Supplementary Note: Sequential side-chain swaps in a nanobody against an archaeal PIN domain-containing protein

The target, a PIN domain-containing protein from Archaea, poses a mixed chemical problem. Its sequence is dense in isoleucine and leucine, which favor greasy contact, and in lysine, which favors acids or flat side chains that can lie along its chain. Acidic residues are scattered among them, so a charge that suits one spot may be repelled at the next. The binder is a nanobody, whose three variable loops (CDR1 to CDR3) usually do most of the work. All structures and all verdicts on binding given here are computed, and none has been measured at the bench. Each candidate is made from the running best and compared with it. Residues are numbered sequentially along each chain, so nanobody numbers follow no antibody scheme.

Target sequence: MEEILYDTNILIDLLKQNTENIKGYTTALNIVEYPKILKIKQLNIIYPTPRDYKTAITISKNLYKKGKPVPAIDIITAAIAINRKLTLLTKNIHFKYIKEVEEKLQLKLIKHSFSIKPS

Starting nanobody sequence: QVQLQESGGGLVQAGGSLRLSCAVSGSGFLIPAYDWYRQAPGKQRELVASLYLDGSTNYADSVKGRFTITRDNAKNTVYLQMNSLKPEDTAVYYCHALGVSLNPSLKDEEYWGQGTQVTVSS

In silico complex, binder last:
């Protein structure tokens, strides 16, 4: 079974859609960011480990070399996804920059593309 | 899988009003936005209105101030309130959504309703 790590912006959208029974993972950091996530009862909560921070520091070093710094919470989220081989579902473009320096990140980036323009 | 079903179309005199409904059913998807499109005979399908999950909206210039898109979460239904209707609003109106799959092995899919006819007489 393929497993999803939900970023905060996706969980906010799911709550707005009244979808409160989903399978998958989120991080304790995402819950700190948006405590209303706790309304989603079936989510598994991942707490960062020392290994996750080690992976995140490596990613951060590589982002600095490329001149593309991103917020620490996003880097740690990506590190968790990588270390547990989860697919990260997010709207946040910062994860595209992370994937450029860490190809192991399995990323599903949702774009705000709407409709086919009139032909 | 998501299903969209429109209703509320019909004949109306110019200056009148109609409210279109789009009933939404199905599961396993996140739907970031709902859209209404329309297509007049011999013309290209055009975007009329969009409603995003954050409540923001976008309207075609030709309908701004006259049309309002809303959603009732309890009924899982999207509406298009059409006021001050003009003969040029005559078209088939379509409900549309992009479904983002919550299963990473499945592709995102576009969903269209069957359409509902709106005819505005002089």

Candidate 1. The swaps are L53D in CDR2 and V100M, L102M and E110F in CDR3. The starting pose is too uncertain to say what the old residues touch. Predicted affinity falls, and the starting design remains the running best. The new pose is no more trustworthy, so contacts cannot explain the result; one possible factor is that L53D puts a charge where a greasy side chain was.

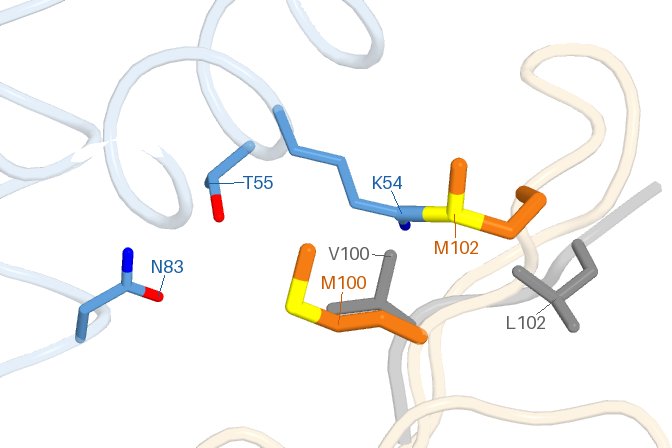
Close-up of V100M and L102M, old side chains gray, new ones orange and target residues K54, T55 and N83 blue, with the old binder laid onto the new pose. Each close-up shows one of several predicted models, with close polar atoms joined by dashes; the discussion ignores those that don't recur across predictions.

Candidate 2. Two CDR1 swaps, F29N and L30H, replace greasy side chains with polar ones. What F29 and L30 touch is again unknown. The candidate is less likely to bind, by the model, and is set aside. No reliable contacts emerge, though the loss of greasy surface is a plausible cause.

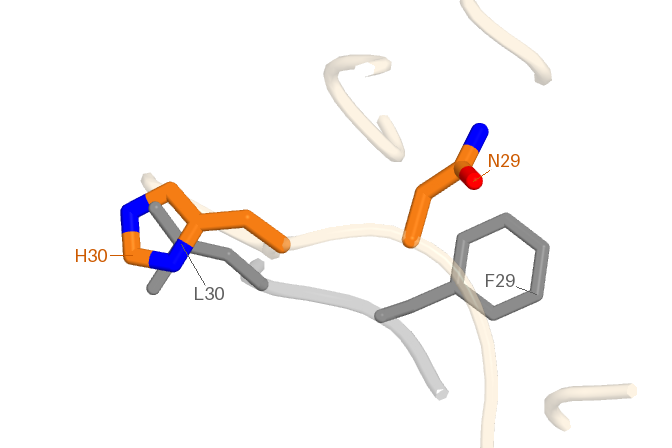
Close-up of F29N and L30H, with the old binder laid onto the new pose and no target residue close enough to be drawn.

Candidate 3. Y52I in CDR2 is combined with L106F and D108S in CDR3, all at positions whose contacts cannot yet be read. The modelled interface deteriorates, and the swaps are dropped. The pose stays unresolved, so the fall cannot be assigned to the lost tyrosine ring, the lost acid or the bulkier residue at 106.

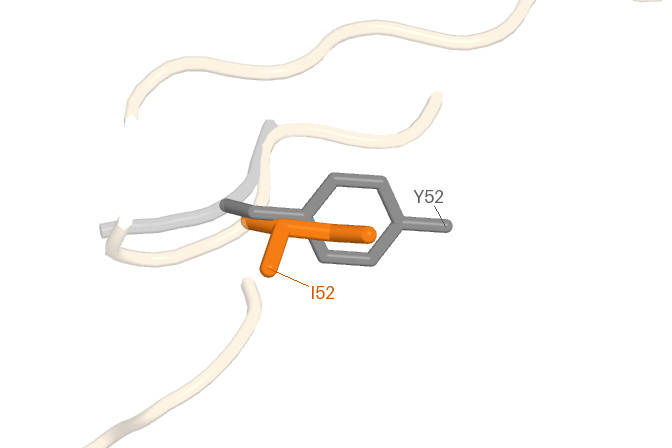
Close-up of Y52I, with the old binder laid onto the new pose and no target residue close enough to be drawn.

Candidate 4. A single CDR2 swap, L53I, exchanges one greasy side chain for another of the same size. L53 has no dependable contacts to compare. Predicted affinity rises, and I53 is carried forward. The pose can now be read: I53 rests against D13 and K16 of the target. Why isoleucine should surpass leucine is not something these contacts reveal.

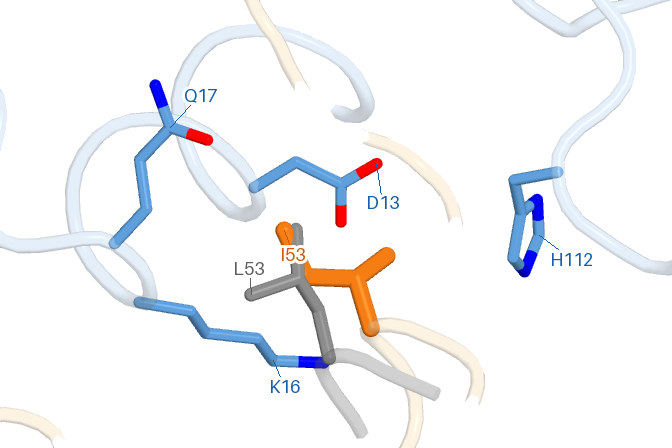
Close-up of L53I near target residues D13, K16, Q17 and H112.

Candidate 5. D108E in CDR3 keeps the negative charge but lengthens the side chain. In the running best, the binder's D108 forms a salt bridge with the target's K108. Predicted affinity falls, and D108 is kept. The model no longer places E108 with confidence; since charge is unchanged, the extra length is the likely problem.

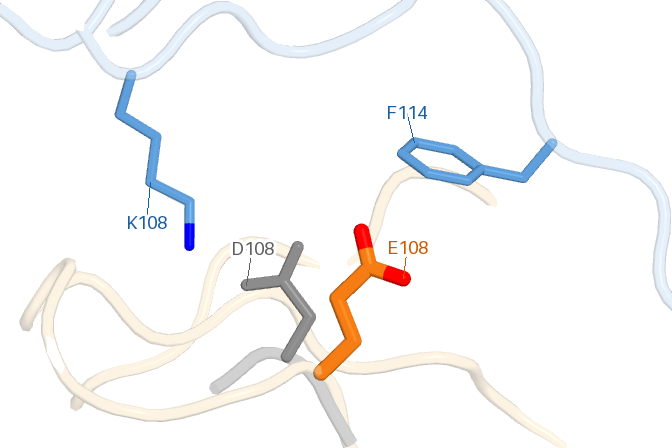
Close-up of D108E near target residues K108 and F114.

Candidate 6. S105G, also in CDR3, removes a small polar side chain that has no lasting contact with the target. The modelled interface is essentially unchanged, and S105 stays. G105 makes no lasting contact either, which fits the flat result.

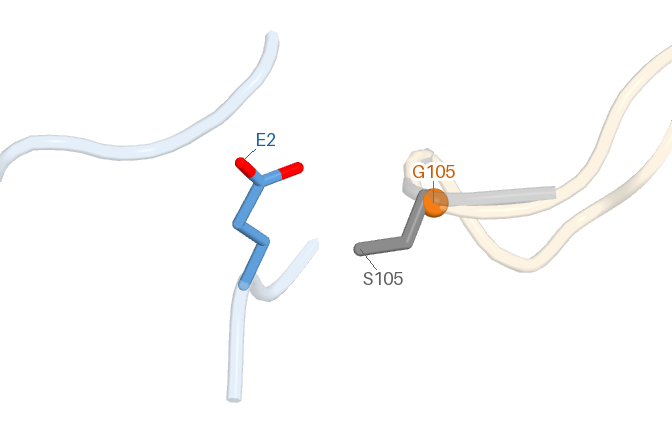
Close-up of S105G near target residue E2.

Candidate 7. I53H in CDR2 joins V100F and E110P in CDR3. Before the swaps, I53 lies against the target's D13 and K16, V100 against its I110, and E110 touches nothing consistently. Predicted affinity falls sharply, and all three are rejected. The pose becomes unreliable; trading greasy I53 for polar histidine may contribute, but the swaps cannot be separated.

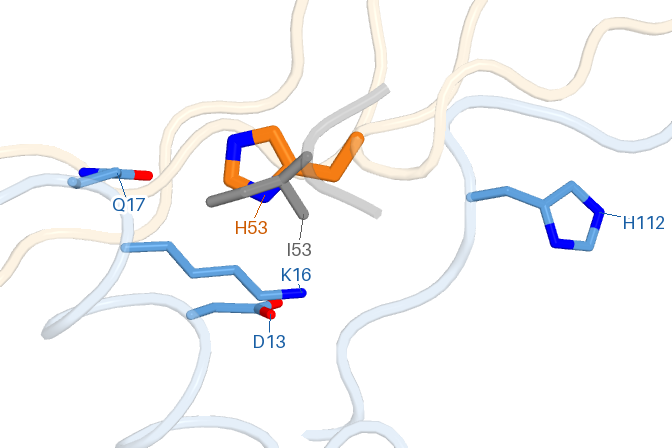
Close-up of I53H near target residues D13, K16, Q17 and H112.

Candidate 8. Three CDR2 swaps come together: Y52D, S56N and N58G. Y52 packs against the target's S113 and F114, while S56 and N58 have no stable partner. The candidate is more likely to bind, by the model, and becomes the running best. D52 only grazes H112 and F114, N56 stays without a firm contact, and G58 lightly meets I116. The unswapped D54 now forms salt bridges with the target's K16 and K91, though it also sits near the like-charged D13. Those salt bridges may outweigh the lost tyrosine packing, but no single swap can be credited.

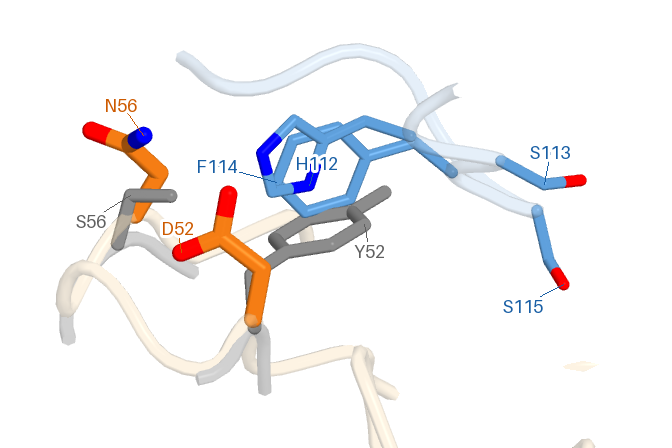
Close-up of Y52D and S56N near target residues H112, S113, F114 and S115.

Candidate 9. The swaps are Y59L, just after CDR2, and S101D and L106Y in CDR3. Y59 brushes the target's I116, the backbone of S101 hydrogen-bonds to K108, and L106 lightly touches K108. The modelled interface deteriorates, and the old residues stay. All three contacts persist in much the same form, so they do not explain the loss.

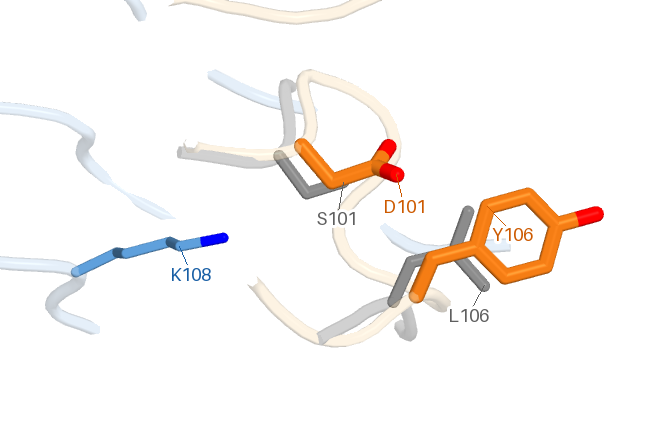
Close-up of S101D and L106Y near target residue K108.

Candidate 10. Y34T in CDR1 is paired with a second test of D108E. Y34 has no firm target contact, whereas the binder's D108 holds its salt bridge with the target's K108. Predicted affinity falls, and neither swap is kept. E108 loses the salt bridge and gains nothing lasting, a likely cause. Elsewhere, N76 gains a hydrogen bond to the backbone of the target's Q17 and L102 packs on L14, evidently without making up the difference.

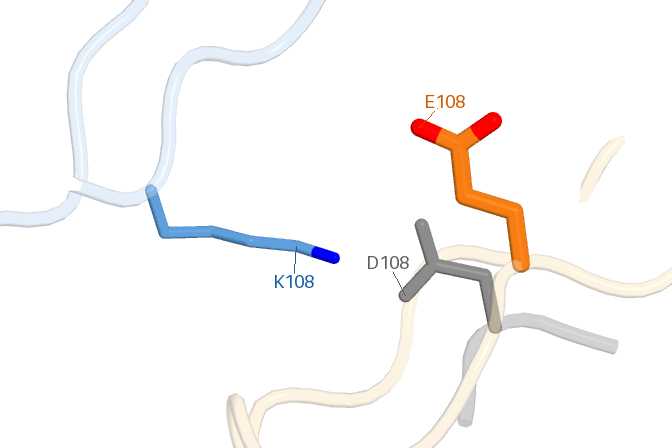
Close-up of D108E near target residue K108.

Candidate 11. P32L in CDR1 is combined with N103T in CDR3. P32 grazes the target's I110, and N103 grazes I4. Predicted affinity rises, and both swaps are carried forward. L32 now packs firmly on I110, as a larger greasy side chain plausibly would, while T103 still only skims I4. V100 also settles on K108 and L102 on L14, although D54 loses its salt bridge with K16.

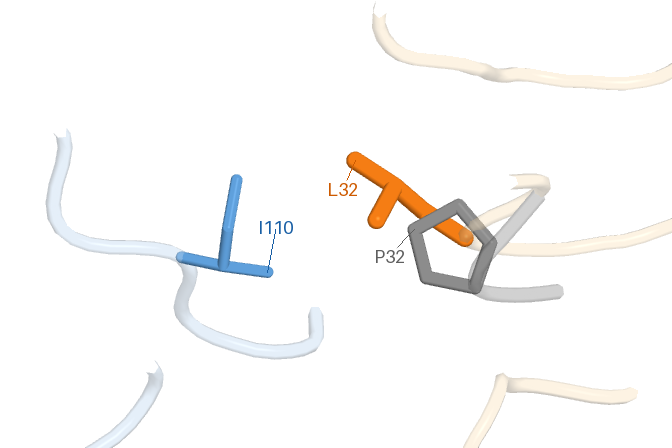
Close-up of P32L near target residue I110.

Candidate 12. Four swaps are made: L32I, I53W, Y59F and T103Y. L32 packs on the target's I110, I53 on D13, and Y59 and T103 make only light contact with I116 and I4. By the model, binding is about as likely as before, and the running best stands. I32 keeps its partner, W53 spreads over D13, K16 and Q17, and Y103 reaches M1, K23 and Y6. Meanwhile V100, L102 and L106 lose packing on K108, L14 and T87, so gains and losses may offset.

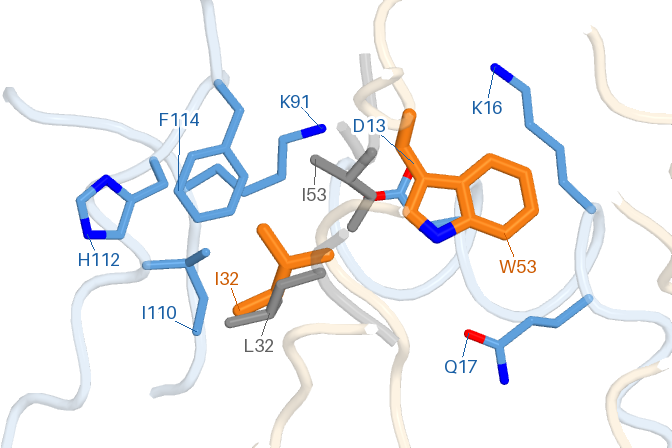
Close-up of L32I and I53W near target residues D13, K16, Q17, K91, I110, H112 and F114.

Candidate 13. S105G returns alone, now in a changed background where S105 still lacks a firm contact. The modelled interface deteriorates, and serine is retained. G105 lightly touches the target's E2, and several other residues gain packing on F114 or I116, while N56 loses its packing on F114. On balance these contacts do not account for the drop.

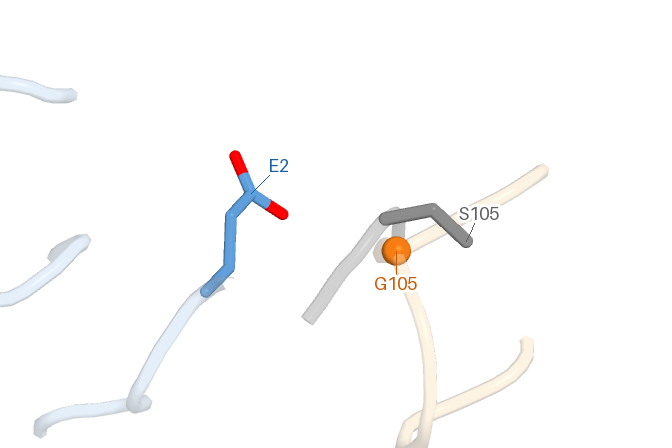
Close-up of S105G near target residue E2.

Candidate 14. Three CDR3 swaps are made: G99A, V100L and D108Y. G99 has no firm contact, V100 packs on the target's K108, and the binder's D108 forms a salt bridge with that same lysine. The candidate is more likely to bind, by the model, and is carried forward. L100 packs on L89, and Y108 lies against K108 and I110, while A99 stays without a partner. A broad aromatic ring can cover both a lysine chain and a greasy neighbor, which may repay the lost salt bridge.

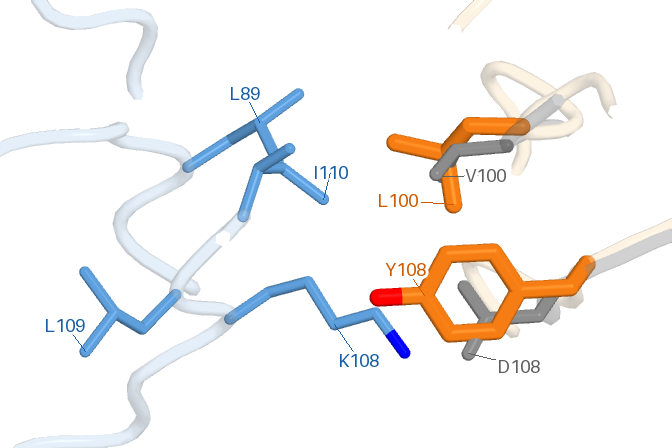
Close-up of V100L and D108Y near target residues L89, K108, L109 and I110.

Candidate 15. F29S and Y34T in CDR1 join P104R and S105G in CDR3. F29 brushes the target's L14 and Q17, P104 packs on M1 and E2, and Y34 and S105 have no firm contact. The modelled interface improves, and all four swaps are kept. S29 touches the same residues as lightly as before, R104 gives up its predecessor's packing, and G105 skims E2. L102 gains packing on Y6, but the contacts explain little of the improvement.

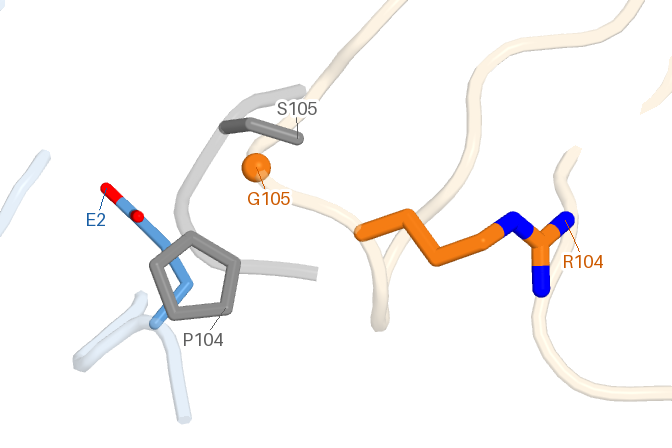
Close-up of P104R and S105G near target residue E2, with the old binder laid onto the new pose.

Candidate 16. D52K in CDR2 is combined with G105M and L106M in CDR3. D52 grazes the target's H112 and F114, G105 grazes E2, and L106 packs on I4 and K108. Predicted affinity falls, and the swaps are discarded. K52 packs on F114 and M106 spreads over more residues, yet D54 loses its salt bridge with K91. Adding positive charge to a lysine-rich site is a plausible cost.

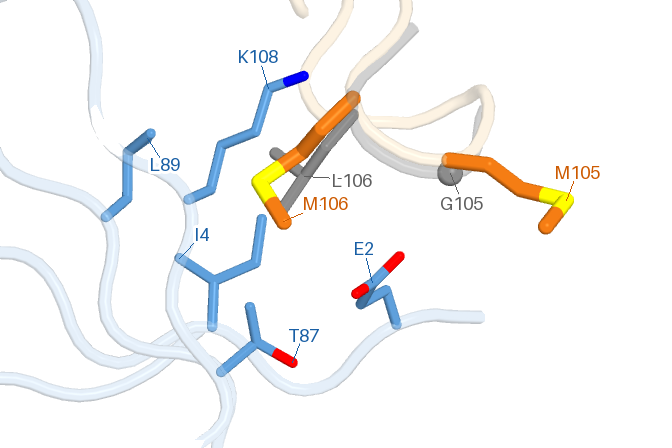
Close-up of G105M and L106M near target residues E2, I4, T87, L89 and K108.

The overall best is therefore candidate 15, whose predicted affinity is far above that of the starting design and whose modelled pose is confident.

Final nanobody sequence: QVQLQESGGGLVQAGGSLRLSCAVSGSGSLILATDWYRQAPGKQRELVASLDIDGNTGYADSVKGRFTITRDNAKNTVYLQMNSLKPEDTAVYYCHALALSLTRGLKYEEYWGQGTQVTVSS

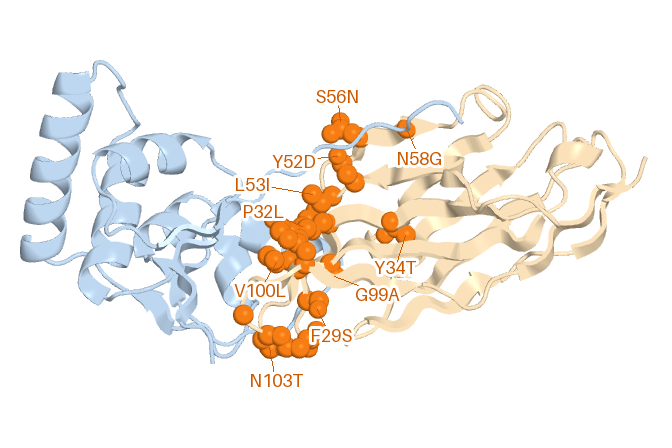
The whole final complex, target pale blue and binder pale orange, with side chains that differ from the start shown as orange spheres.

What this target wants from a binder, as far as the predictions go, is greasy contact flanked by well-placed polar groups. In CDR1, L30 packs on the target's I10, D13 and L14, and position 32 favors leucine or isoleucine. In CDR2, position 53 favors a greasy side chain: isoleucine serves well, tryptophan holds level in a group of swaps, and aspartate and histidine appear only in groups that fall. D54 supplies the acid for K91, and D52 seems a better neighbor for it than lysine, though neither was tested alone.

In CDR3, L100, L102 and L106 cover L89, I110, L14, Y6, I4 and K108. Position 108 favors either aspartate, for its salt bridge, or tyrosine, for its packing; glutamate fails alone and in company. Position 105 depends on its surroundings, since glycine is neutral, harmful or part of a gain in different backgrounds. Framework residues help too, with N76 hydrogen-bonding to N18 and the backbone of Q17, and E46 to S119. The predictions advise against polar swaps at greasy positions, added positive charge near the lysines, and the assumption that more contact always means stronger binding.